# Reading a minibinder interface through its edits

The target is an Immunity MXAN-0049 protein domain-containing protein from Rhodopirellula maiorica, possibly a single domain of it.

Target: MPVISRRLRDFLTQLECKFESFELETSQLVGDESFYFVNLLESLDCFDRQSSMFVERGGFATSISKLRLANIDHKIEPPVYRISKTIPALTAVSDVSSTSIIEQGFTGFSLVKPENWRNPALIT

Starting 66-residue binder: MAEPEEPAVLVYTDEQIRIIVLAMSQIFDEVLKDPSKISKYFPDEESYKFNRAEFEYFKEIEEARQ

This is the structural model for those sequences.
């Protein structure tokens, strides 16, 4: 979730997510005039290294072929967060917040459960 | 007892991947031309490294989805 629309950024603020954002100068959108670069500040270290299948390079888990999560304390689970500081590009949404996000009708992404997640860099 | 509530993970469309790659490419180009702008986008070196790895991953997705 590194680049988002203004509408999504405003909705993350409404959800009380902790993030930093910066408005980008982009000219590619008609009807949505602004994109934001976003740094999510919350991470739960819930990547289950024992049950997941992955390759690690340069301190990052890349080539994840099987994604499993564990040890989530739902009392402190943020609405939107990173599952680990070592996994680029994976953004999690709490189950409680998923309905609210779906109801907003954002385009550009879908929400999937970890067991159904397939690494798009590996195709299939 | 009901099953645990598990989080969902975002999966992006090809269009959103292209937007992400384009925008992050511009950010990293700006920082390469003027390193004093690193702190504009990245609060620390860990953030820079994480976002660099994230950018490379999105490029891999774009290449894989030819």
């Amino acid at each position: 979730m590194p680049v988002i629309s203004r509408r999504l950024r405003d909705f993350l603020t409404q959800l009380e997510c902790k993030f930093e954002s910066f408005e980008l100068e982009t000219s590619q959108l008609v009807g949505d005039e602004s994109f934001y670069f976003v740094n999510l500040l919350e991470s739960l270290d819930c990547f289950d290294r024992q049950s997941s299948m992955f390759v690690e390079r340069g301190g990052f888990a890349t080539s994840i072929s099987k994604l499993r999560l564990a040890n989530i304390d739902h009392k402190i689970e943020p609405p939107v967060y990173r599952i680990s500081k070592t996994i680029p590009a994976l953004t999690a949404v709490s189950d409680v917040s998923s309905t609210s996000i779906i109801e907003q009708g954002f385009t550009g992404f879908s929400l999937v459960k970890p067991e159904n997640w397939r690494n798009p860099a590996l195709i299939t | 007892m009901a099953e645990p509530e598990e989080p969902a993970v975002l999966v992006y469309t090809d269009e959103q991947i292209r937007i992400i790659v384009l925008a992050m490419s511009q950010i990293f180009d700006e920082v390469l031309k003027d390193p004093s702008k690193i702190s504009k986008y990245f609060p620390d070196e860990e953030s820079y490294k994480f976002n660099r790895a994230e950018f490379e991953y999105f490029k891999e997705i774009e290449e894989a989805r030819q």

The binder's strand, positions 8 to 12, pairs with the target's backbone around T91, V93, S110 and V112. Helix 1 lies against target P2, V3, L24 and F37, helix 2 meets target F22, and helix 3 covers target F60, P88 and A89.

All structures and outcomes here come from computer prediction, not measurement. Edited positions always belong to the binder, and each mutant builds on the running best, initially the starting design.

## 1. Positions 12, 20 and 64

For the variant with Y to R at position 12, I to K at 20 and A to K at 64, predicted binding strength shrinks sharply. The strand's Y12 lies on target M1 and F109 and hydrogen-bonds to M1's backbone, whereas arginine only grazes them. K20 loses target V3. Charged side chains probably suit these nonpolar surfaces poorly, and the edits are dropped.

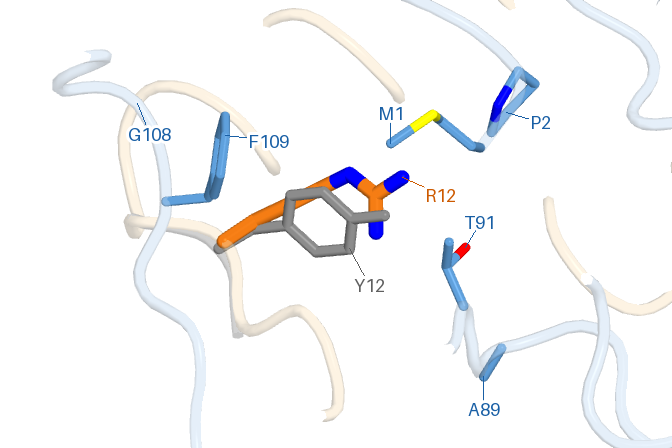
Y to R at position 12 near target M1 and F109, with the old side chain gray, the new one orange and target residues blue. Here and below, any dashes link polar atoms that lie close in one sampled model; the text goes by what most predictions agree on, which may be fewer bonds.

## 2. Positions 40, 57 and 58

Under K to E at position 40, Y to I at 57 and F to G at 58, modelled binding is worse. In helix 3, isoleucine cannot make tyrosine's hydrogen bond to target N119, and glycine abandons target P2 and A89. E40 scarcely reaches target F22. Removing neighboring rings plausibly leaves this face underfilled. Nothing is kept.

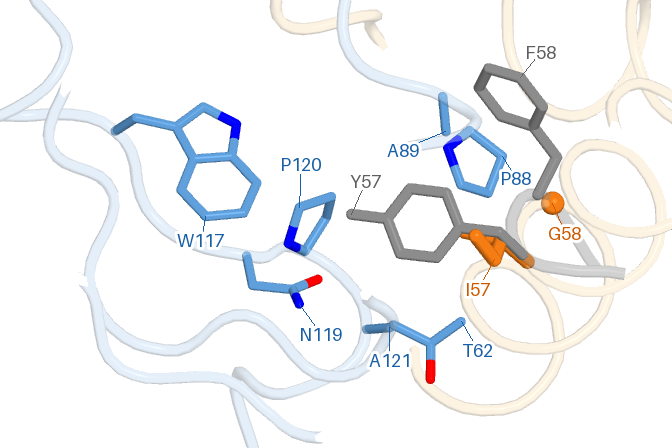
Y to I at position 57 and F to G at 58, near target A89 and N119.

## 3. Positions 11, 41 and 58

Compared with the running best, the binder carrying V to I at position 11, Y to W at 41 and F to M at 58 shows essentially unchanged predicted affinity. The larger I11 adds target W117, and W41 adds target L24, while M58 holds target P2 but loses A89. These hydrophobic swaps seem tolerated but are not retained.

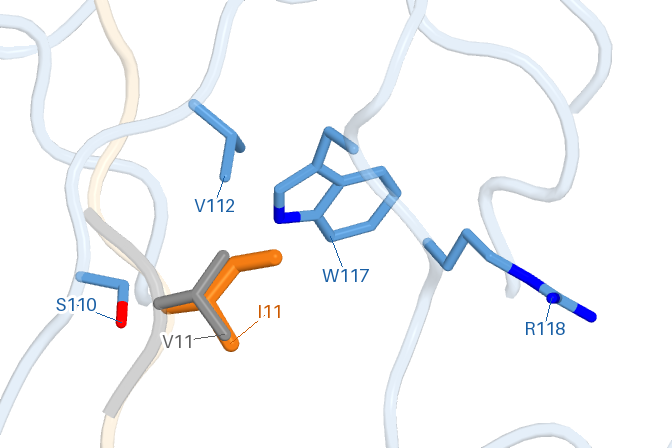
V to I at position 11, near target V112 and W117.

## 4. Positions 5 and 10

With E to G at position 5 and L to V at 10, computed binding strength persists. Glycine removes a negative charge beside target D95, which should ease repulsion. The shorter V10 keeps its backbone pairing with target T91 but loses L111. The effects may cancel or simply be small, and the starting design stays.

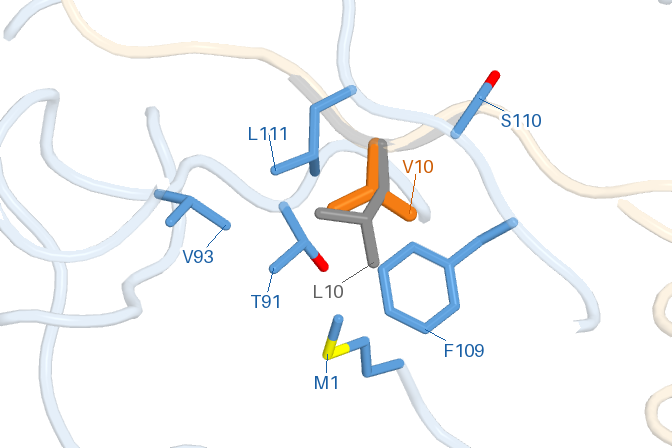
L to V at position 10, near target T91 and L111.

## 5. Positions 14 and 23

Under D to L at position 14 and A to G at 23, predicted binding is better. Neither residue at 14 has a stable target contact, and G23 only brushes target V3, where alanine rested. Elsewhere in helix 1, I19 gains target V30 and M24 gains target F37. The helix may settle differently, though direct contacts do not explain the gain. This becomes the running best.

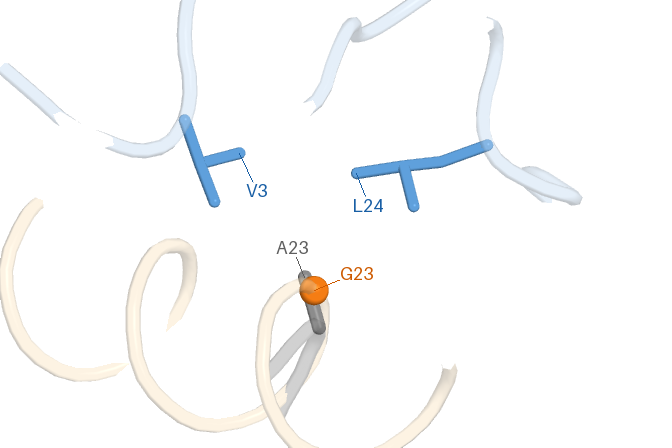
A to G at position 23, near target V3 and L24.

## 6. Positions 8, 13 and 51

Against the running best, the mutant with A to I at position 8, T to Y at 13 and N to Q at 51 shows little change in expected affinity. I8 extends to target D95 and S98, Y13 reaches target F109, and Q51 hydrogen-bonds to target V38's backbone. However, binder Y12 loses F109, so new contacts may merely replace old ones. The edits are set aside.

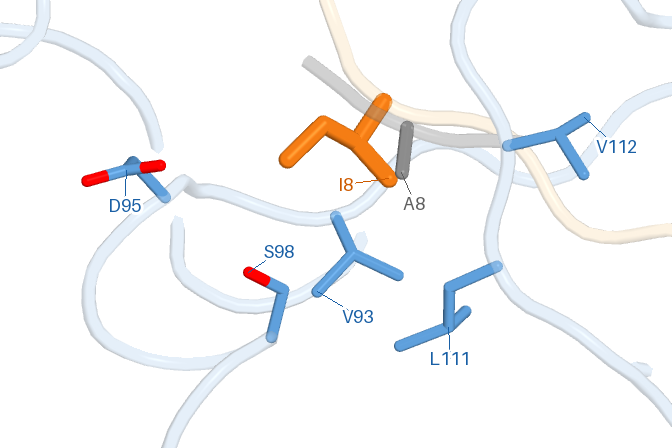
A to I at position 8, near target D95, S98 and L111.

## 7. Positions 6, 20 and 40

For the variant with E to D at position 6, I to S at 20 and K to M at 40, modelled binding strength falls steeply. D6 trades packing against target P114 for a backbone hydrogen bond to K113, and position 40 stays peripheral. S20 hydrogen-bonds to target V3's backbone but offers little nonpolar surface to target P2, a possible weakness. Binder Y12 also loses its bond to target M1. The mutant is discarded.

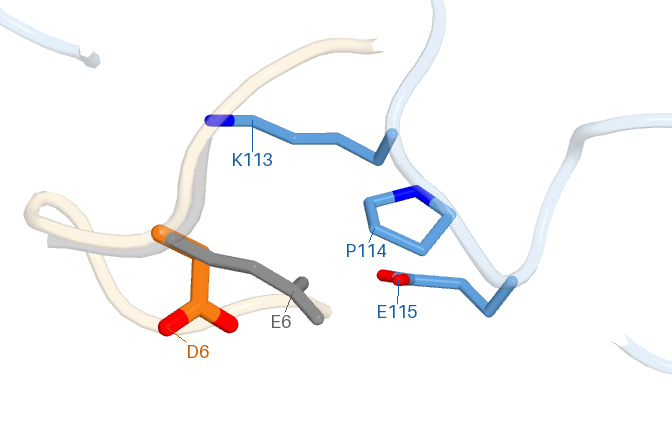
E to D at position 6, near target K113 and P114.

## 8. Positions 16, 20 and 57

Under Q to R at position 16, I to M at 20 and Y to F at 57, predicted binding is about the same. R16 switches its hydrogen bond from target V3 to T107. M20 covers target P2 and V3, consistent with a hydrophobic preference there. F57 gives up the bond to target N119 but still meets A89, suggesting the ring matters more than the hydroxyl. Nothing is carried forward.

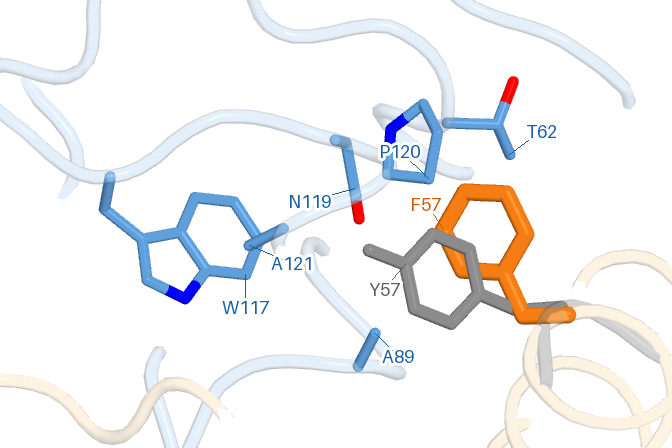
Y to F at position 57, near target A89 and N119.

## 9. Positions 23, 51 and 54

Relative to the running best, the binder with G to T at position 23, N to H at 51 and E to Q at 54 shows a predicted loss of affinity. Neutral Q54 loses the salt bridge to target R82, while H51 gains contact with target F37 and N39. T23 presses on target L24 and binder Q26 loses that residue, hinting at crowding. The edits are dropped.

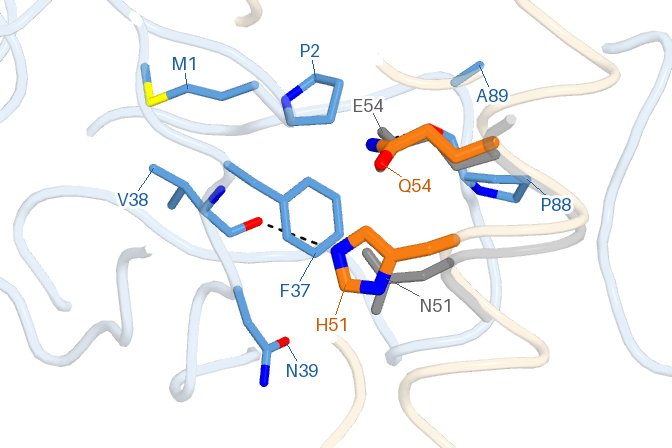
E to Q at position 54 and N to H at 51, near target F37, N39 and P88.

## 10. Positions 7, 10 and 50

With P to L at position 7, L to P at 10 and F to L at 50, expected binding strength holds steady. L7 spreads from target I72 onto L69, A92 and P114. P10 keeps its packing but, lacking an amide hydrogen, loses backbone pairing with target T91. L50 loses target I87. Gains and losses may balance, and the running best stands.

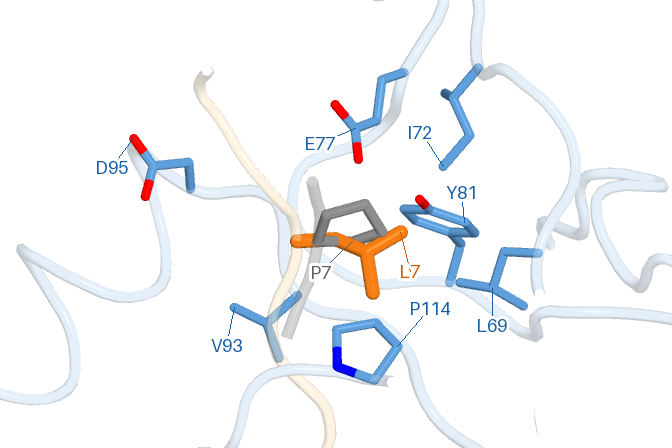
P to L at position 7, near target L69, I72 and P114.

## 11. Positions 22 and 27

Under L to D at position 22 and I to M at 27, computed binding is worse. Leucine rests on target L29, which aspartate hardly reaches, and M27 keeps target F37 but loses L24. Helix 1 probably needs to cover these leucines with nonpolar side chains. Neither edit is kept.

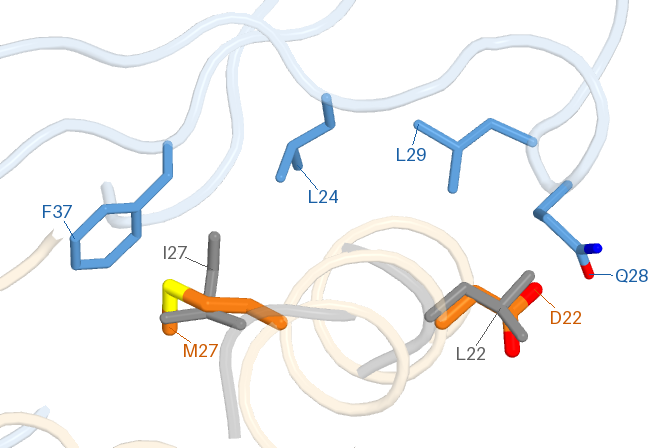
L to D at position 22 and I to M at 27, near target L24, L29 and F37.

## 12. Positions 43 and 54

Compared with the running best, the mutant with P to R at position 43 and E to A at 54 shows similar modelled affinity. R43 reaches from a loop to form a salt bridge with target E20, while A54 loses target P2 and the bridge to R82. Either the new bridge compensates or the old one is dispensable. The edits are not retained.

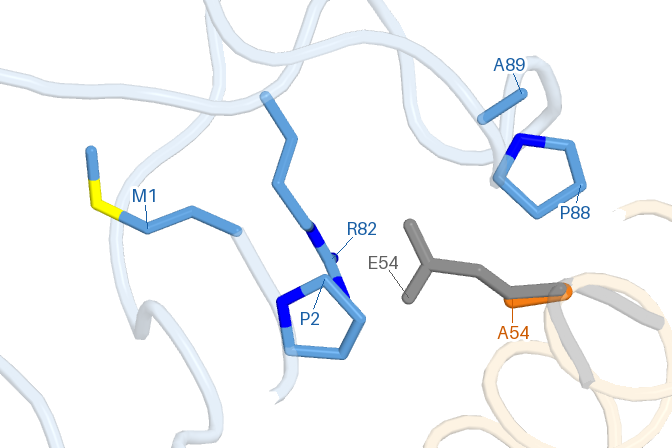
E to A at position 54, near target P2, R82 and P88.

## 13. Positions 5, 7 and 50

For the variant with E to G at position 5, P to K at 7 and F to E at 50, predicted binding strength grows. K7 trades packing on target I72 for a salt bridge with E77. E50 covers less surface than phenylalanine but pairs with target R82. G5 shifts from target H74 to S98 and T99, and binder A2 pairs with target L111. Charge matching and a repositioned tail may both help. This becomes the running best.

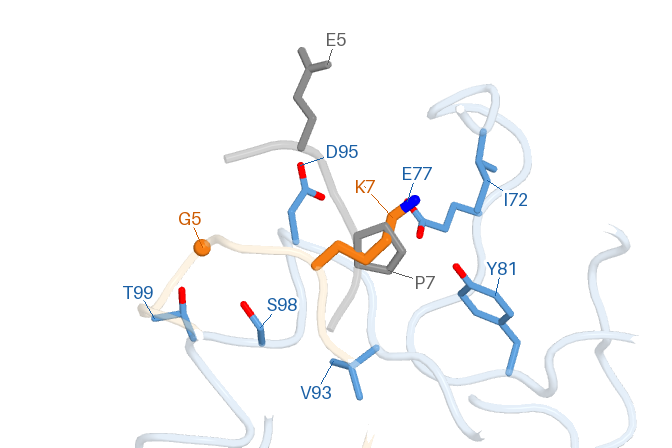
P to K at position 7 and E to G at 5, near target E77, S98 and T99.

## 14. Positions 1, 2 and 8

Under M to N at position 1, A to T at 2 and A to G at 8, expected binding is largely unaffected. N1 loosens contact with target S110, while T2 adds hydrogen bonds to the backbone of target V112 and K113. G8 loses target L111 but still pairs with V93. Preserved backbone pairing may explain the tolerance. The running best stays.

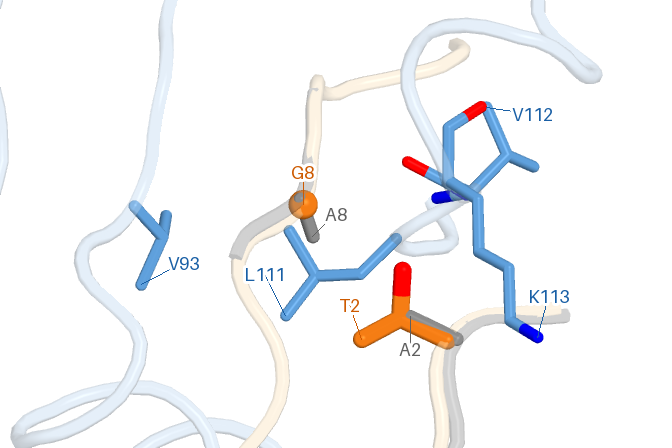
A to T at position 2 and A to G at 8, near target V93, L111 and V112.

## 15. Positions 8, 10 and 47

Against the running best, the binder with A to G at position 8, L to V at 10 and S to M at 47 shows a gain in predicted affinity. G8 and V10 release target L111 while staying paired, and V10 adds a backbone hydrogen bond to target W117. M47 lies against target N39 and R82, where serine only grazes N39. Methionine's reach may help, but no mutant isolates it. All three edits are kept.

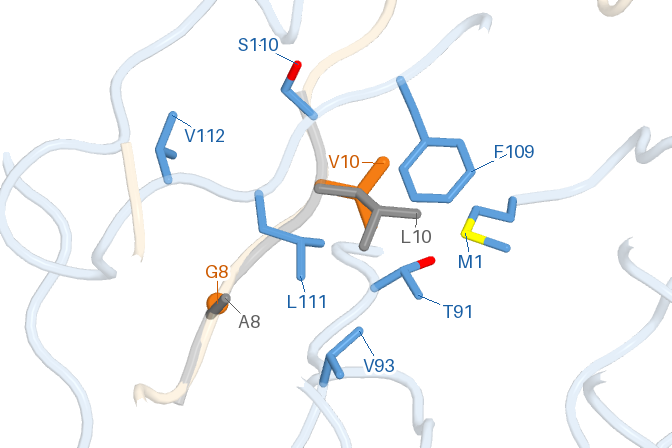
L to V at position 10 and A to G at 8, near target T91, V93 and L111.

## 16. Positions 12, 26 and 27

With Y to I at position 12, Q to H at 26 and I to F at 27, modelled binding strength shrinks. I12 keeps only packing on target M1, losing F109 and the hydrogen bonds to M1, A121 and I123. H26 loses its bond to target E25, and F27 trades target L24 for F22. Hydrophobicity alone seems insufficient at 12 and 27. The edits are dropped.

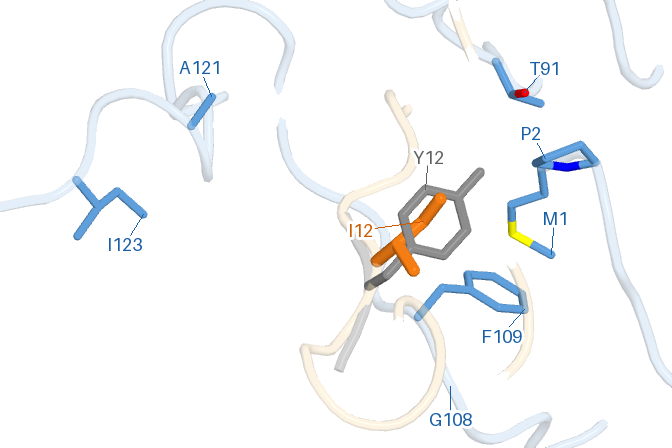
Y to I at position 12, near target M1, F109 and A121.

## What this target wants

The best design is mutant 15, which combines the edits of mutants 5, 13 and 15. Its interface is confidently modelled, and its predicted binding is far better than the start's.

Final sequence: MAEPGEKGVVVYTLEQIRIIVLGMSQIFDEVLKDPSKISKYFPDEEMYKENRAEFEYFKEIEEARQ

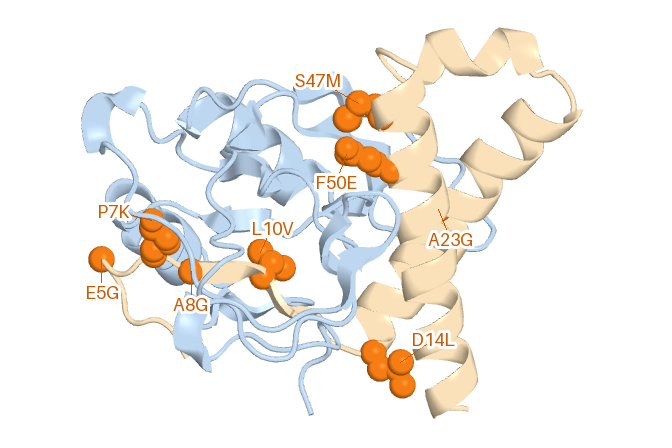
The final complex, with the target pale blue, the binder pale orange and side chains that differ from the start as orange spheres.

Because edits come in groups, individual preferences remain inferences. The predictions favor a paired binder strand at positions 8 to 12, with tyrosine at 12 against target M1 and F109. In helix 1, they favor hydrophobic side chains at 20 and 22, glycine at 23 and isoleucine at 27. Aromatic residues at binder 41 and 57 suit target F37 and the surface around P88, respectively.

The favored combinations also include a flexible G5, K7 facing target E77, and M47 and E50 beside target R82. The predictions argue against charged or small polar residues at binder 20 and 22, replacing Y12 or I27, and removing the rings at 57 and 58 together.